# Side chains at a nanobody's interface with ThiamineS protein

The target is ThiamineS protein from Pseudomonadota: MPRLTIAPNLRRHVDCPPLQLDGGTVGEVLRAAWQHSPRLQGYVLDEQGAVRQHVMVFVNGQRIHDRLGLSDAVAPADEVQIFQALTGG

The starting nanobody, with residues numbered sequentially, is: QVQLQESGGGLVQAGGSLRLSCAVSGIIGDIEIDYWYRQAPGKQRELVAIIADGGIIIYADSAKGRFTISRDNTKNTVYLQMDNLKPEDTAVYYCNAQDDDDDYWGQGTQVTVSS

In silico complex, binder last:
Amino acid sequence: MPRLTIAPNLRRHVDCPPLQLDGGTVGEVLRAAWQHSPRLQGYVLDEQGAVRQHVMVFVNGQRIHDRLGLSDAVAPADEVQIFQALTGG
Amino acid sequence: QVQLQESGGGLVQAGGSLRLSCAVSGIIGDIEIDYWYRQAPGKQRELVAIIADGGIIIYADSAKGRFTISRDNTKNTVYLQMDNLKPEDTAVYYCNAQDDDDDYWGQGTQVTVSS
Repeated sequence: MPRLTIAPNLRRHVDCPPLQLDGGTVGEVLRAAWQHSPRLQGYVLDEQGAVRQHVMVFVNGQRIHDRLGLSDAVAPADEVQIFQALTGG
Repeated sequence: QVQLQESGGGLVQAGGSLRLSCAVSGIIGDIEIDYWYRQAPGKQRELVAIIADGGIIIYADSAKGRFTISRDNTKNTVYLQMDNLKPEDTAVYYCNAQDDDDDYWGQGTQVTVSS
């Protein structure tokens, strides 16, 4: 099962420990994460369902390509990481 | 008071190497994640590399294969080894650290790569 981790500045707002979740795409893994930590969705996705500009999503250290459709593939041994980038302070 | 201090910047010819250090001083909790950012004149600050607990290391595309981030927890210091430097790497380099409570920033160190 893919593993999900989120950065400390997101964990200050949402109780989301490292999780093992079902899913074959980024979108599927994130949907499973919302069921565990419902408040996380608003911090990661905008109102149109796309990854927010200051949020970065990686699969095995590679930034995802599809921020809107979240279609990047995720294998059972993969790690999905969510970080919040700070620009301009 | 917590402070981060970058060092190791300077002037170097293209193809050369520098090692940047980010030392943490003051009373701090456990730092979980460290970033290196850079900002070139007239550009937005951009991510260079991430190192986090659990052995997670992530590089921006511009850094992959040339830069190596590492951490020495006994010295509370994060390093950025920069090899095969190019003029487009010229920027002020900043470290940023995060714990459960706060984000911390350094003042930056200038890296200048001449062609």

Every structure and binding effect here is computed rather than measured.

## CDR2 and the acidic CDR3 loop

Mutant 1 combines I58Q, D99Y and D103N. Binder I58 (CDR2) rests on target F58 and F83. In CDR3, D99's backbone hydrogen-bonds to target R12, while D103 salt-bridges R12 and touches L86. Is the predicted effect enhancing, neutral or detrimental?

Result: Detrimental, with no reliable docking. Losing a hydrophobic contact and a charge pair could both contribute.

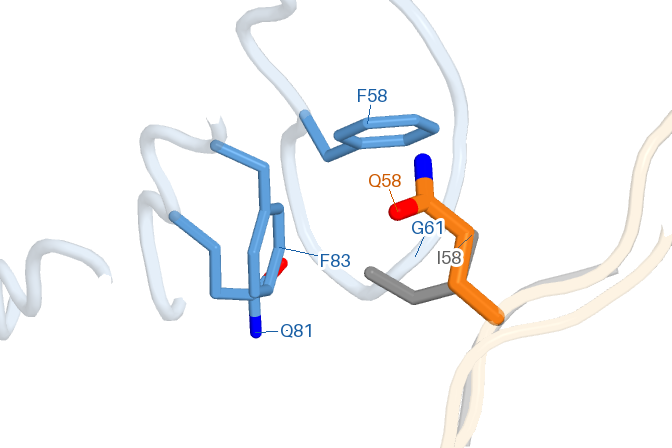
I58Q overlaid on the earlier pose near target F58 and F83, with the old side chain gray, the new orange and target residues blue. Only one of the repeated predictions is pictured each time, with dashes for its possible hydrogen bonds; the text goes by what most predictions agree on, which may be fewer bonds.

Mutant 2 shortens I58 and lengthens two acids that bond to target R12, D102 (through its backbone) and D103. Would discarding I58V, D102E and D103E mean missing a better binder?

Result: No, predicted binding declines and the pose is uncertain. The charges survive, so side-chain reach may matter.

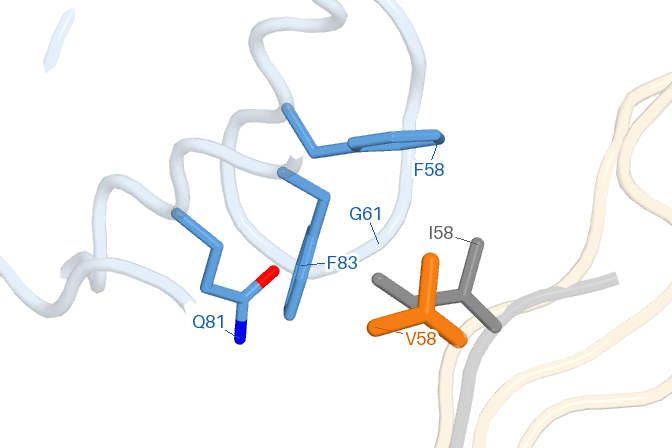
I58V near target F58 and F83.

Binder D100 also meets target R12 through its backbone. What does D100A do to affinity?

Result: No discernible predicted change, though the pose is doubtful. Alanine can still offer backbone bonds, perhaps explaining the tolerance. The starting design remains the incumbent.

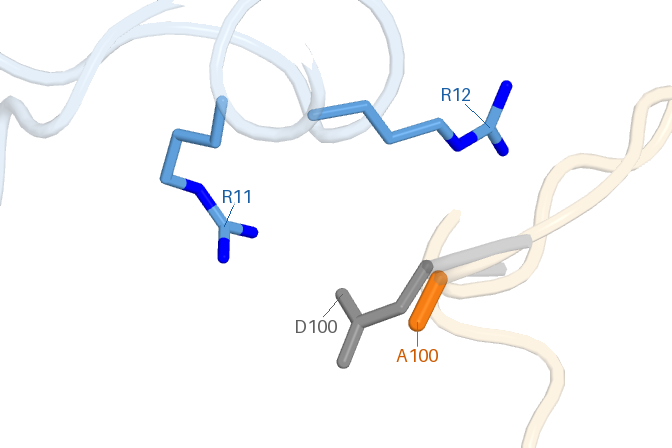
D100A near target R11 and R12.

In CDR2, binder I56 leans on target Q81, I57 has no consistent partner, and I58 meets F58 and F83. How would a version with I56R, I57R and I58Y compare?

Result: Higher predicted affinity, making it the incumbent. Y58 keeps both phenylalanine contacts, adds target G61 and Q81, and hydrogen-bonds to Q81. R56 grazes E79 and Q81, R57 stays free, and binder Y37 gains target A85. Tyrosine's broad ring and polar tip plausibly suit this mixed surface, but no swap is isolated.

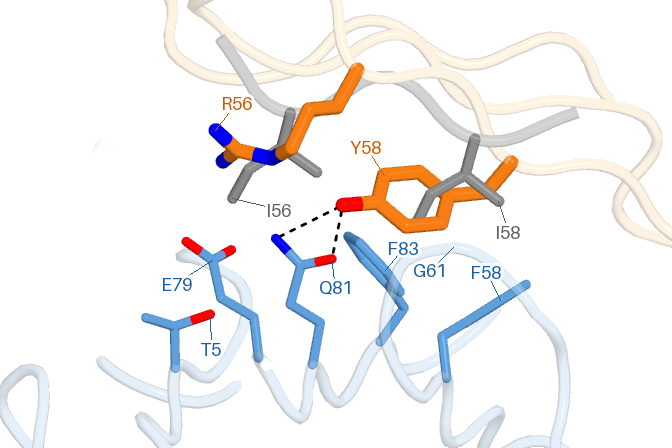
I58Y and I56R near target F58, E79, Q81 and F83.

Binder Y35 (CDR1) brushes target A7 and F83, D101 brushes R12, and D103 pairs with R12. Say we introduce Y35D, D101W and D103W: gain, loss or no real change?

Result: A large predicted loss, without a dependable pose. Tryptophan cannot make the salt bridge, and an acid probably suits the nonpolar patch poorly.

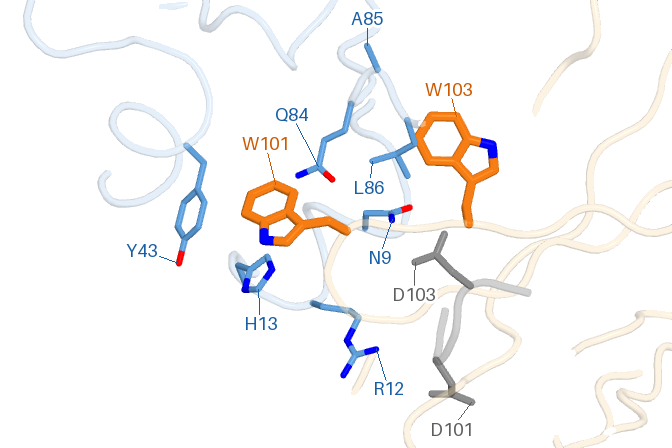
D103W and D101W near target R12 and L86.

## CDR1, CDR3 and the target's N-terminal region

Binder I33, in CDR1, nestles against target A7, P8 and F83. With I33F, would the complex be more or less stable?

Result: Much more stable in the prediction, and this mutant becomes the incumbent. F33 keeps the same partners, so its larger ring probably fills the hydrophobic patch better. Binder Y35 now settles against F83, R56 against E79, and Y58 moves its hydrogen bond from Q81 to E79.

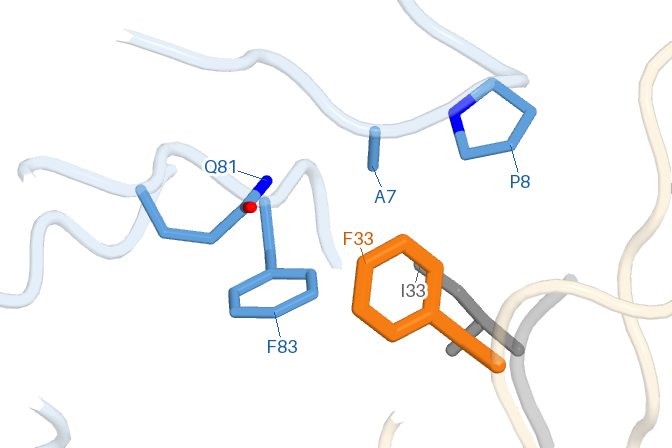
I33F near target A7, P8 and F83.

Binder D99 bonds to target R12 only through its backbone. How would you classify D99Y alone?

Result: Strongly detrimental to predicted binding, with no trustworthy pose. The contacts do not explain this, since tyrosine has the same backbone. Aspartate may help shape the loop or attract the nearby arginines.

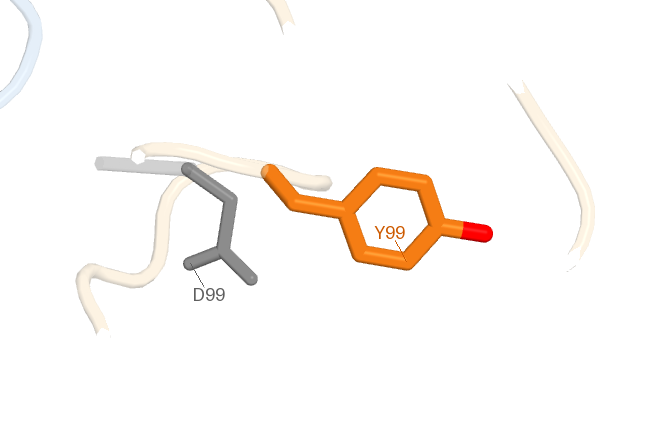
D99Y, with no target residue close enough to be drawn.

Binder I50 (CDR2) touches target F83. In CDR3, N96 skims L86 and Q98 lies against P8 and N9. Is a mutant carrying I50Y, N96E and Q98N worth keeping?

Result: No, predicted binding falls sharply and docking is unresolved. Crowding at F83, a charge beside L86 or shorter reach at 98 could each be responsible.

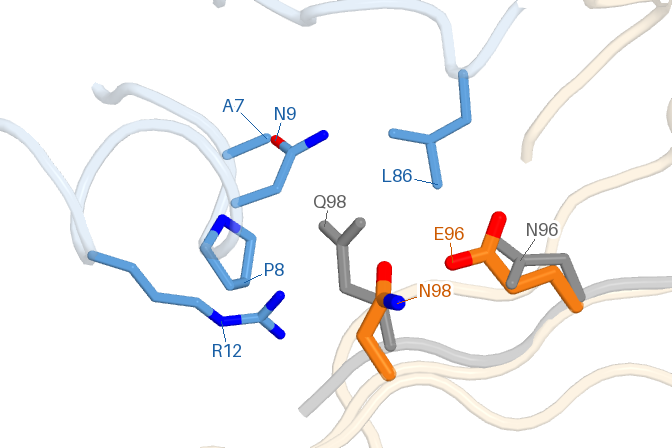
Q98N and N96E overlaid on the earlier pose near target P8, N9 and L86.

## The target's strands

In the incumbent, binder R56 salt-bridges target E79 and hydrogen-bonds to N60. How does R56N affect affinity?

Result: Predicted affinity decreases. N56 keeps only a glancing contact with E79. This lone swap suggests that arginine's length and positive charge matter here.

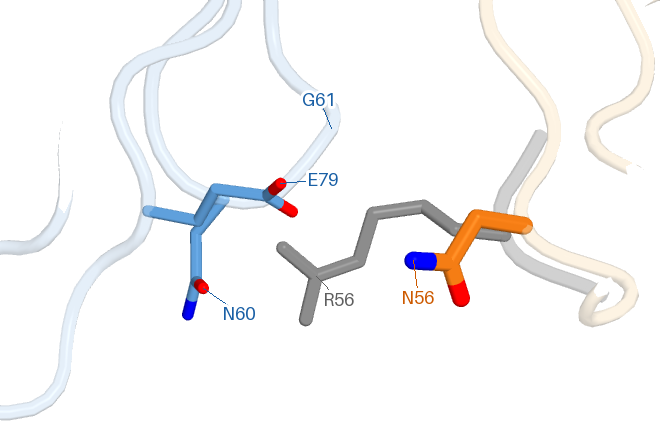
R56N near target N60 and E79.

Binder I50 meets target F83, while R56 and D103 pair with E79 and R12. Imagine a version with I50Y, R56M and D103W. How would it compare?

Result: Far lower predicted affinity, and no settled pose. Neither salt bridge can form, and tyrosine may crowd F83.

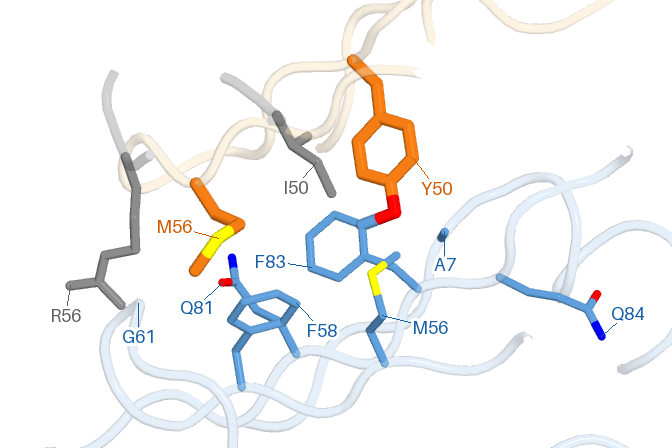
R56M and I50Y near target F58, Q81 and F83.

Binder F33 covers target A7, P8 and F83, Y58 spans the strands and bonds to E79, and D101 grazes R12. Do F33V, Y58I and D101N bring gain or loss?

Result: A heavy predicted loss. V33 gives up A7, I58 gives up Q81 and E79, and binder Y37 loses its packing with target L86. N101 gains a backbone bond to R12, apparently too little to offset removing two rings.

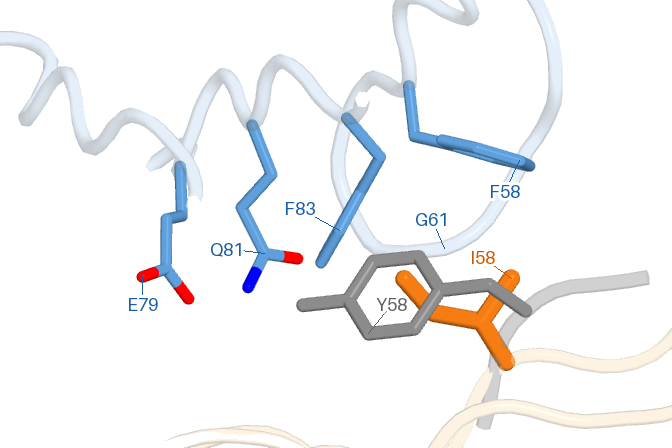
Y58I near target F58, E79, Q81 and F83.

## Polar and aromatic contacts across the CDRs

Binder E32 (CDR1) touches target P8 and salt-bridges R11, Y35 meets F83, and D99 bonds to R12. Would E32K, Y35G and D99F make the complex more or less stable?

Result: Much less stable by prediction, with docking unclear. Lysine likely repels R11, glycine removes a packing surface, and position 99 again receives a ring.

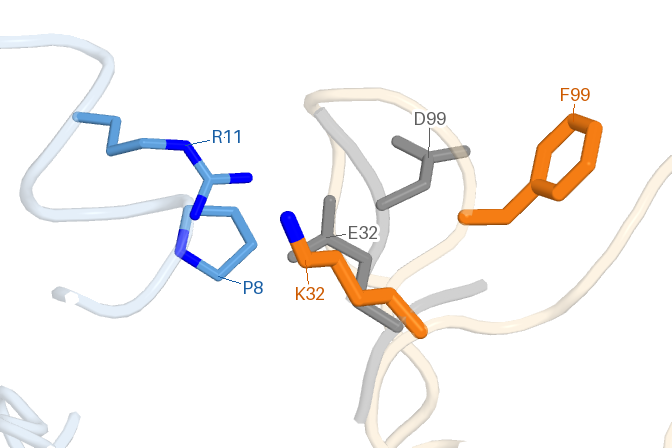
E32K and D99F overlaid on the earlier pose near target P8 and R11.

Binder R56 and Y58 both engage target E79, and D99 engages R12. Are R56I, Y58V and D99N together enhancing, neutral or detrimental?

Result: Severely detrimental in the model, which cannot place the binder firmly. Neither hydrophobic replacement can bond to E79, a plausible cause, though D99N may contribute.

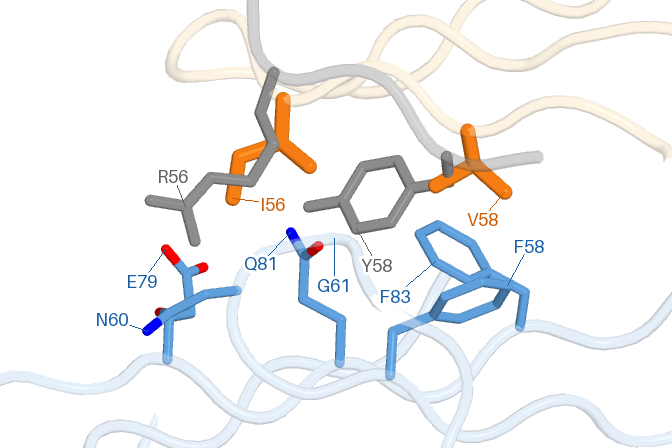
Y58V and R56I near target F58, E79 and F83.

Binder E32 pairs with target R11, while R57 and D101 only skirt G61 and R12, respectively. Would dropping the mutant with E32Q, R57T and D101T cost us a better binder?

Result: No, predicted binding weakens. Q32 keeps P8 but offers R11 just a hydrogen bond, and both threonines stay marginal. Binder R45 loses packing with target T87, and Y58 its bond to E79. The missing charge pair may be part of the cost.

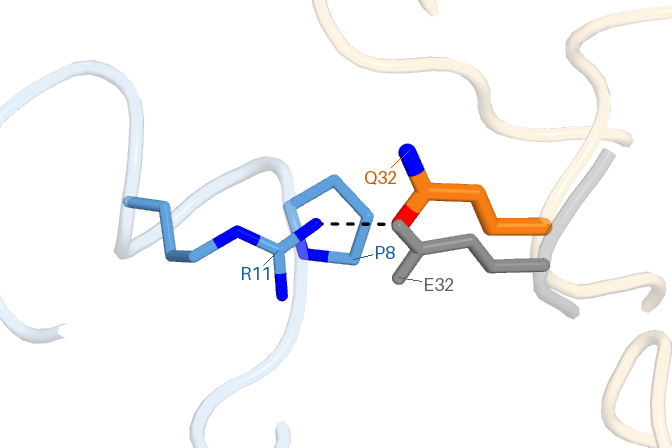
E32Q near target P8 and R11.

Binder Y35 touches target F83, R57 brushes G61, and Y58 covers F58 and F83 while bonding to E79. What do Y35F, R57Y and Y58W do to affinity?

Result: Predicted affinity drops steeply, and no convincing pose emerges. Aromatic character alone seems insufficient, and tyrosine's shape or hydroxyl may matter.

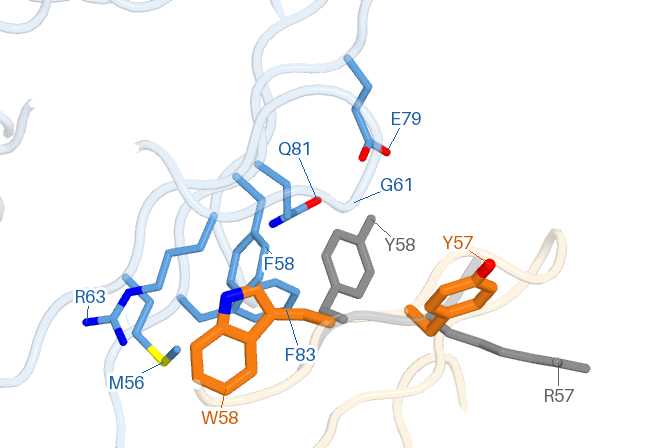
Y58W and R57Y overlaid on the earlier pose near target F58, G61 and E79.

Binder A52 and G54, in CDR2, have no lasting target partners, and D102's backbone bonds to target R12. How would a version with A52S, G54Q and D102N compare?

Result: Higher predicted affinity, so it becomes the incumbent. S52 and Q54 remain unengaged and N102 keeps the backbone bond, leaving the gain unexplained by these contacts.

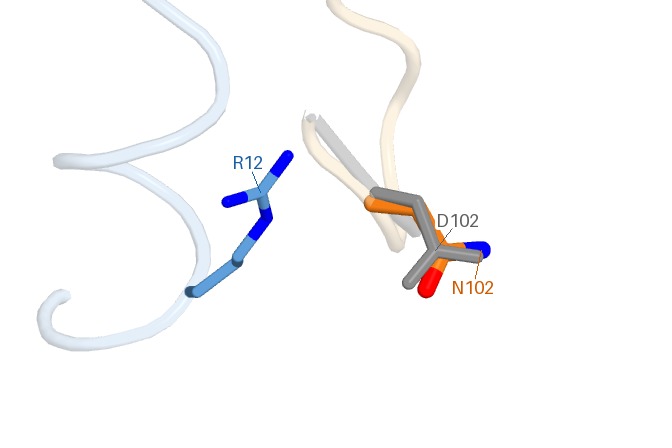
D102N near target R12.

## What the target wants

The best design overall carries I33F, A52S, G54Q, I56R, I57R, I58Y and D102N. It is predicted to bind far better than the start, with a confidently modelled interface.

Its sequence is: QVQLQESGGGLVQAGGSLRLSCAVSGIIGDIEFDYWYRQAPGKQRELVAIISDQGRRYYADSAKGRFTISRDNTKNTVYLQMDNLKPEDTAVYYCNAQDDDNDYWGQGTQVTVSS

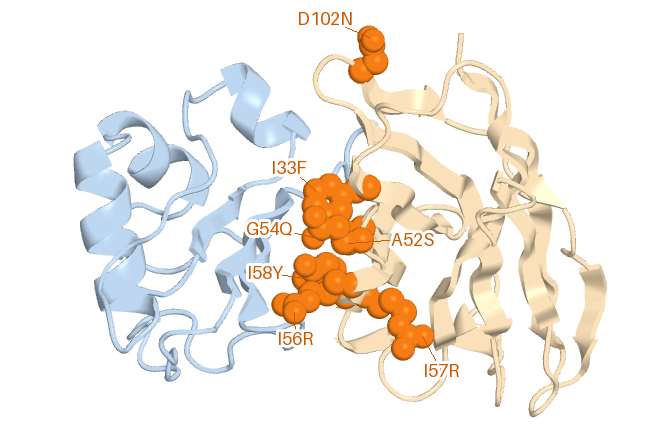
The final complex, with the target pale blue, the binder pale orange and changed side chains as orange spheres.

The predictions favor hydrophobic cover around target F83: phenylalanine at binder 33, supported by Y35, I50 and Y58. They also favor complementary charges, with binder R56 facing target E79, E32 and D100 facing R11, and D103 facing R12. The CDR3 backbone grips R12 too, while framework Y37 and W105 hold target L86 and L47 meets M56.

The clearest evidence, from single swaps, supports F33, R56 and D99 and warns against asparagine at 56 or tyrosine at 99. Combined swaps suggest, less firmly, avoiding smaller residues at 33 and 58, tryptophan at 58, tyrosine at 50, and changes to E32, Y35 or D103.